Side-chain changes in a nanobody designed against a DUF985 protein

The target was a DUF985 domain-containing protein from Bacteroidota, with the sequence: MQLLNLLNKYRMNASKLIQELNLQPHPEGGYYKETYRGEPRIKLDNGKERNSSTAIYYMLTNEDKSHFHKVLSDEIWLFHQGETIIIYEIDQHGELVTHLLGINFSKGESPQIVIPKGNWFAAQIESKTGFSLVSCIVAPGFEFEDFILANKQELLSQYSKYHDIISEMSL

Its site combined a proline-bearing stretch near the N-terminus with aromatic, aliphatic and acidic residues toward the C-terminus. The starting binder was this nanobody: QVQLVESGGGLVQAGDSLRLSCAASGRTDSIYYMGWFRQAPGKERERVASIWTKQGKTDYADSVKGRFTISRDNAKRTLYLQMNTLKPEDTAVYYCAAVTSSMEMYWGQGTQVTVSS

Predicted starting complex, target first:
Amino acid sequence: MQLLNLLNKYRMNASKLIQELNLQPHPEGGYYKETYRGEPRIKLDNGKERNSSTAIYYMLTNEDKSHFHKVLSDEIWLFHQGETIIIYEIDQHGELVTHLLGINFSKGESPQIVIPKGNWFAAQIESKTGFSLVSCIVAPGFEFEDFILANKQELLSQYSKYHDIISEMSL
Amino acid sequence: QVQLVESGGGLVQAGDSLRLSCAASGRTDSIYYMGWFRQAPGKERERVASIWTKQGKTDYADSVKGRFTISRDNAKRTLYLQMNTLKPEDTAVYYCAAVTSSMEMYWGQGTQVTVSS
């Protein structure tokens, strides 16, 4: 009874947050809203120009999965509320790093996690129920052309010792 | 500017098939993502199927995997959703969406799909 009441409150809180923050459906699943796009222009190493930074609210639900991808700028994940998010990153040395985004410090969770540009990463909620609300900040600012979705077979070929996670979290 | 117009919705029986179409016009060369979303009464709009236009990868919500197929005809600038083995749970307004490089999201007007038991 008490657990079911908590789960129902969680779902109602997700719907209320979507309404209150005016979130829209996200291409990867879940919901988002861009809240900031800095006016100064920054030139990337490849000669393209981007806004100084971008920020979004992002809600990931238990039914959503951010599959392995990379972006051309650093991405900062900032926890606000809800379930712990697991972020899998393949670092610059080809090693799998598992981040726990949340506020339970005794379990090794961090409320702020940075994914360096060019590193493959994927994310999902640790729990099989509920949601998580975060902010994602990208600097220099995000353009969707910077989003590179991993090819599963190519990623498995490059990082074969992480076969299970890559198979689960890649398209 | 991108304009999206859906068609192909209707009333069908459980087990039937429908094919939705989404005609895109305007500056379609800047589109990096297209997808189908749906919204049932009293629920939030949810992702159904996605196509990453530059890489050609597709993804599906678990509830429709194996039954629905997203595809794109570049020559006709049209996105399709083939919906097979329809269930009453698939009843919703279906929306076509496109996302540009700057994360501008464009929506069609929606097309109603009603599946009776």

Numbering is sequential along each chain and follows no antibody scheme. All structures and binding effects were model predictions, and experiments might show otherwise.

The first round made the binder changes S50→A and S101→E. The serines had hydrogen-bonded to the backbone of target P27 and F144, respectively. With both changes in the sequence, predicted affinity was far lower. No reliable binding pose emerged to explain this, although alanine cannot form a side-chain hydrogen bond.

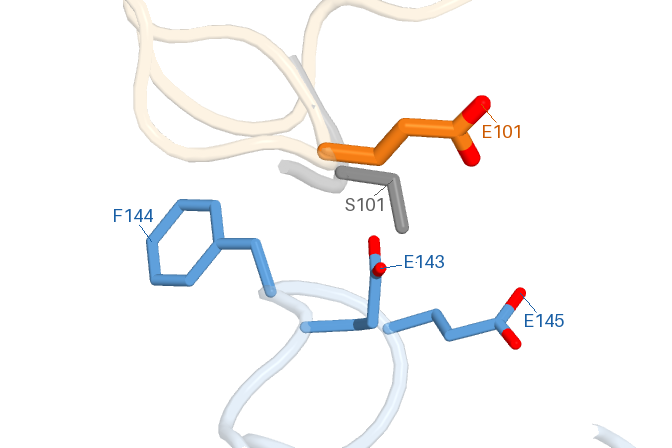
S101→E is shown near target E143, F144 and E145, with the old side chain gray, the new one orange and target residues blue. In every panel, a dashed line is a polar contact in that particular model; the discussion ignores those that don't recur across predictions.

Round two combined Y33→M and M103→I. Binder Y33 had contacted target P27 and F144, and M103 had lain against target Y32, F142 and F144. The prediction was a much worse binder. The variant could not be placed with confidence, leaving the cause unresolved.

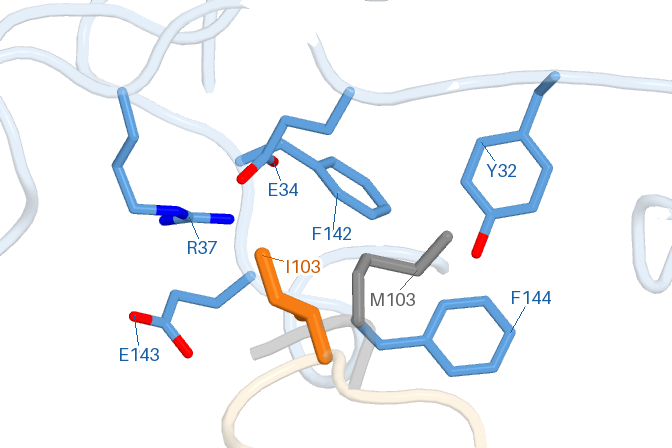
M103→I, laid onto the earlier design's pose, is shown with target Y32, F142 and F144.

Round three paired Y32→T with Y33→L. Both binder tyrosines had touched target F144, the first also bonding to target E145 and the second to the P27 backbone. Versus the running best, this variant was probably much the weaker binder. Its pose was uncertain, but losing both rings may have left target F144 poorly covered.

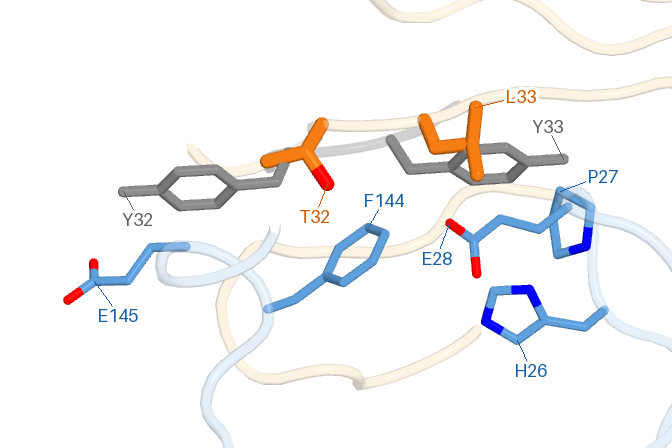
Y33→L and Y32→T are shown with target P27, F144 and E145.

In round four, V99→W replaced a valine that rested on target F144. The change was likely neutral for binding, and the starting design remained the running best. The tryptophan reached target P27, Y32 and F144 and bonded to the P25 backbone, gains perhaps offset by lost framework contacts with target Y31 and P25.

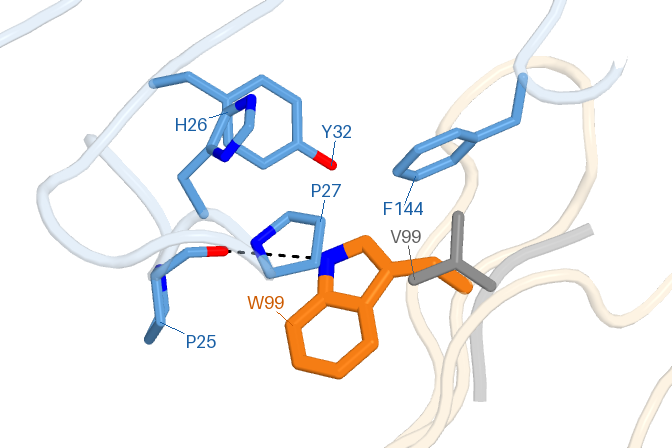
V99→W is shown with target P25, P27, Y32 and F144.

Round five made K57→I in CDR2, where the lysine had touched target L149 and L171 and bonded to the latter's backbone. In silico, affinity improved, and the change was kept. Isoleucine lost the bond but retained both leucine contacts, while binder Q55 gained one with target I148. An uncharged, hydrophobic side chain plausibly suited this patch better.

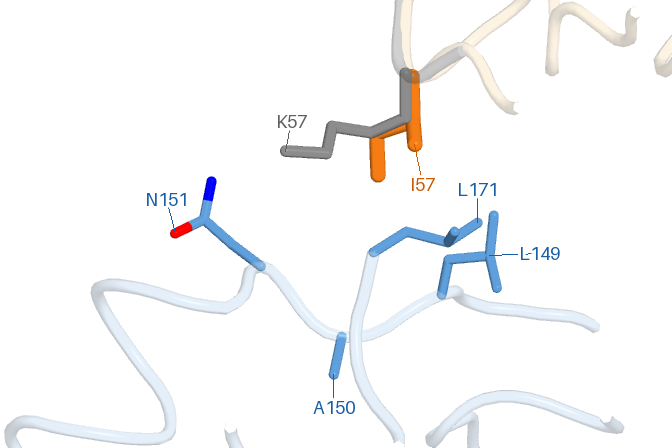
K57→I is shown with target L149, N151 and L171.

Round six introduced Y33→W and W52→Y. Binder Y33 had lain on target P27 and F144, and W52 on target E28, F144, F147 and L149. Modelled binding afterward was stronger, and both changes were carried forward. W33 kept the packing and bonded to the target P27 backbone, while Y52 kept the hydrophobic contacts and bonded to target E28. Rings with well-placed polar groups may explain the gain, though neither change was tested alone.

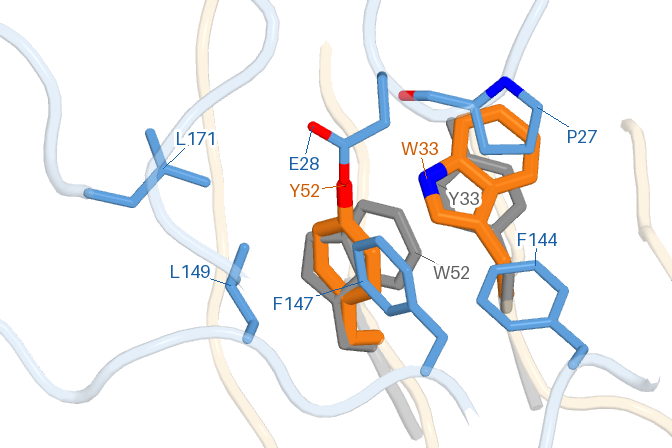
W52→Y and Y33→W are shown with target P27, E28, F144, F147 and L149.

Round seven replaced that new tyrosine through Y52→K and added S101→L, whose serine had bonded to target E143 and the F144 backbone. With these in place, expected affinity was far lower. No dependable pose was found, but lysine would presumably substitute poorly for a ring among target F144, F147 and L149.

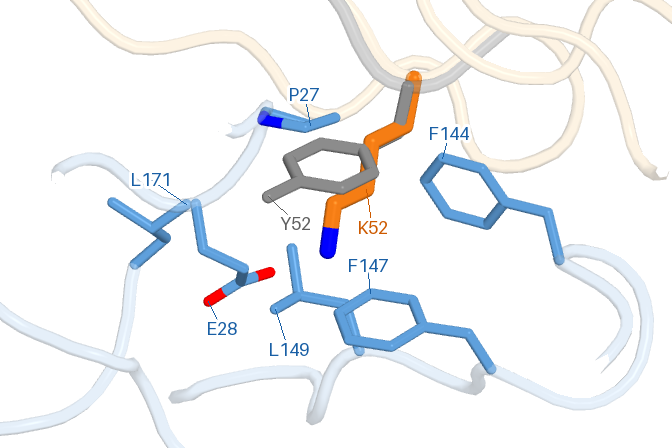
Y52→K, laid onto the earlier design's pose, is shown with target E28, F144, F147 and L149.

Round eight made Y52→E at the same hydrophobic patch, along with V99→I, whose valine had touched target P27 and F144. The result was a worse predicted binder. I99 added contacts with target H26 and Y32, but E52 retained only target L149. Losing the ring and bringing an acid near target E28 probably outweighed any gain.

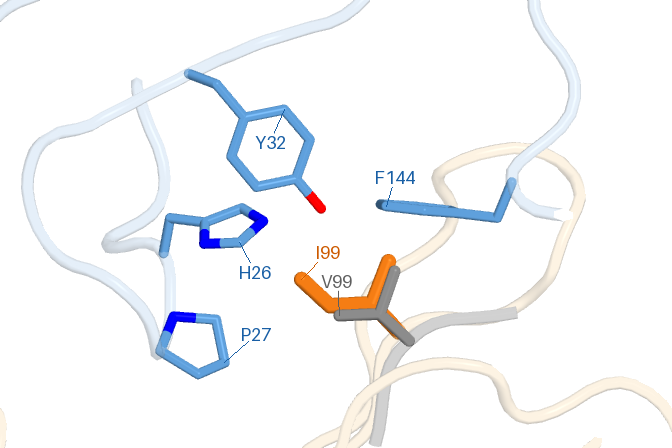
V99→I is shown with target H26, P27, Y32 and F144.

Round nine combined W33→I and Q55→T. Binder W33 had covered target P27 and F144, and Q55 target I148 and L149, each with a hydrogen bond to the target backbone. Against the running best, the variant was predicted to bind far more weakly. I33 preserved the packing without the bond, and T55 made no lasting contact, perhaps because threonine was too short to reach.

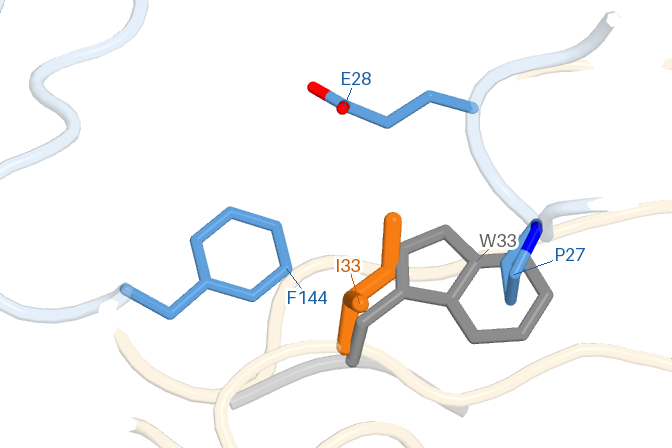
W33→I is shown with target P27, E28 and F144.

Round ten replaced the same tryptophan through W33→M and added T100→I, at a residue that only grazed target F144. The pair was likely neutral for binding and was not kept. M33 lay against target P27, E28 and F144 without a hydrogen bond, and I100 stayed peripheral. Flexible methionine could apparently stand in for the ring, which cast suspicion on M103→I in round two, albeit in a different background.

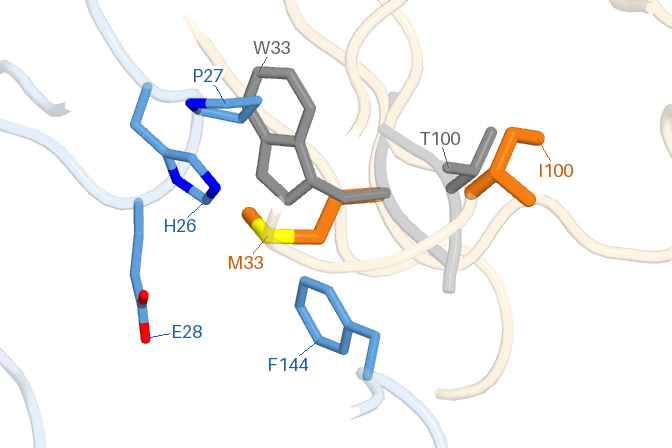
W33→M and T100→I are shown with target P27, E28 and F144.

Round eleven made T100→V at that peripheral position and S102→E, where the binder backbone had bonded to target R37. Computed affinity was on par with the running best, which was retained. V100 scarcely met the target, and E102 kept the bond despite lying near the like charge of target E143. A main-chain bond presumably depended little on the side chain.

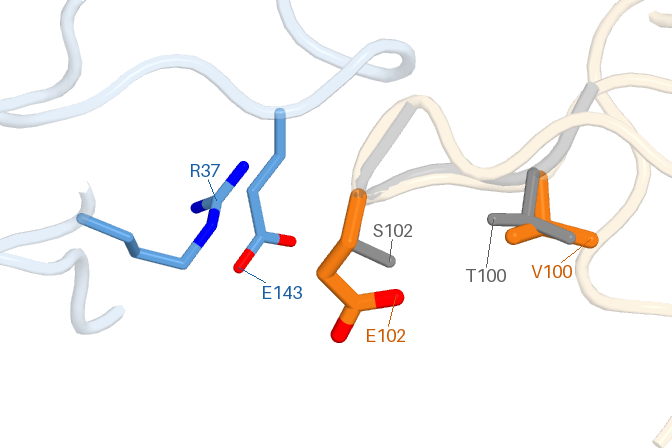
S102→E and T100→V are shown with target R37 and E143.

Round twelve paired D59→G with M103→E. Binder D59 had touched target L171, while M103 had nestled among target H26, P27, Y32, F142 and F144. Predicted binding afterward was weaker. G59 hardly reached target L171. E103 formed a salt bridge with target R37 but approached target E34 and, of its packing partners, kept only F142. The salt bridge seemingly could not repay the lost packing.

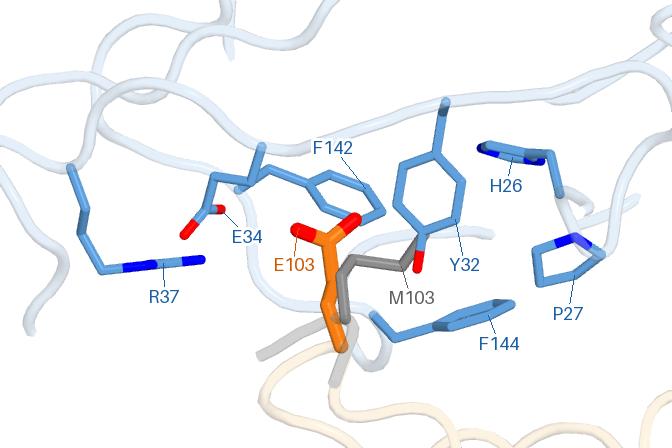
M103→E is shown with target Y32, E34, R37, F142 and F144.

Round thirteen introduced T100→Q, on the fringe of target F144, and S101→D, whose serine had bonded to target E143 and F144. With both present, expected affinity was essentially unchanged, and neither was kept. Q100 remained marginal. D101 sat near the acidic target E143 and E145 but preserved the backbone bond to F144, which may explain the tolerance. Charge alone was therefore an unlikely explanation for round one.

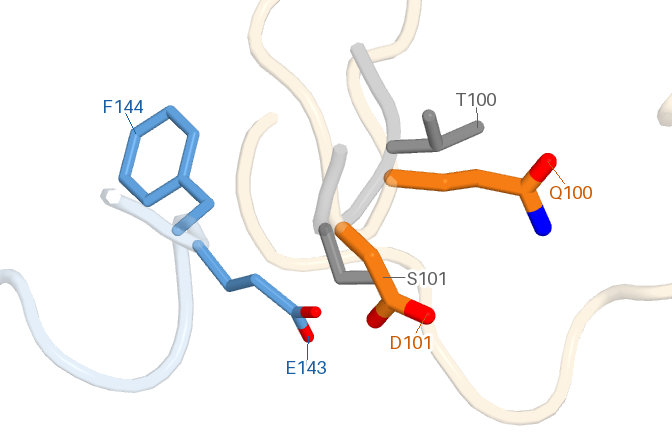
S101→D and T100→Q are shown with target E143 and F144.

Round fourteen replaced the same serine through S101→I and added Y32→T, removing the binder ring that lay on target F144 and E145. The model indicated a much worse binder. I101 kept the backbone bond and touched target E145, while T32 met only target F144. The hydrogen bonds to target E143 and E145 both disappeared, and several neighbouring CDR3 contacts went too, probably compounding the loss.

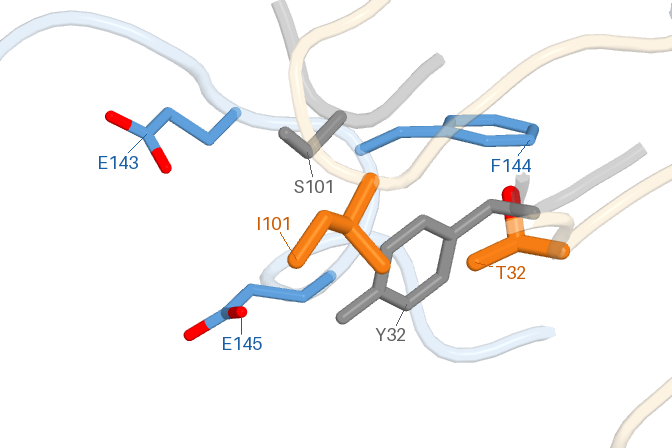
S101→I and Y32→T are shown with target E143, F144 and E145.

Round fifteen combined V99→W and S102→T. The valine had contacted target P27 and F144, and the serine's backbone had bonded to target R37. Versus the running best, the variant was probably the stronger binder, and both changes were kept. W99 bonded to the target P25 backbone and lay against target H26, P27 and Y32, while T102 kept its bond and added packing on target R37 and E143. Since V99→W alone had appeared neutral earlier, the gain may have depended on T102 or on the changes adopted in between.

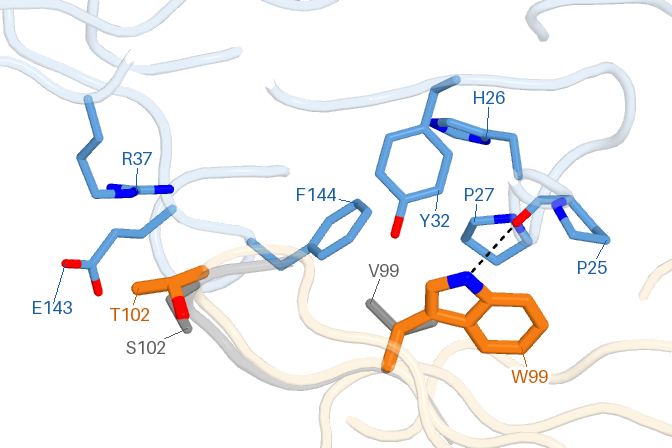
V99→W and S102→T are shown with target P25, H26, P27, Y32, R37 and E143.

The best design overall carried Y33→W, W52→Y, K57→I, V99→W and S102→T. It had a confidently modelled interface and was predicted to bind far better than the start. Its sequence was: QVQLVESGGGLVQAGDSLRLSCAASGRTDSIYWMGWFRQAPGKERERVASIYTKQGITDYADSVKGRFTISRDNAKRTLYLQMNTLKPEDTAVYYCAAWTSTMEMYWGQGTQVTVSS

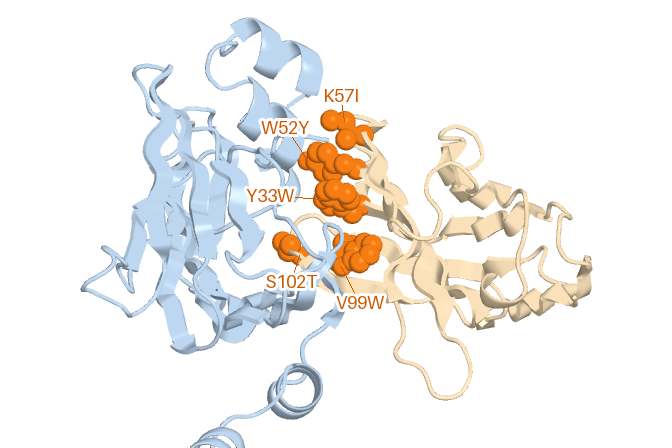
The whole final complex is shown with the target pale blue, the binder pale orange and side chains that differ from the start as orange spheres.

Taken together, the predictions favored hydrophobic cover over target P27, F144, F147 and L149, supported by hydrogen bonds to the target backbone. On the binder this meant tryptophan at 33, with methionine tolerated, tyrosine at 52, isoleucine at 57 against the target leucines, and methionine at 103 among the target aromatics. Tryptophan at 99 was favored together with threonine at 102, while position 100 accepted every substitution tried.

The predictions also favored keeping binder Y32, S50 and Q55, and a small polar residue at 101. They disfavored charged residues at 52, glutamate or isoleucine at 103, leucine or isoleucine at 33, and larger side chains at 101, although each of these was tested only alongside a second change.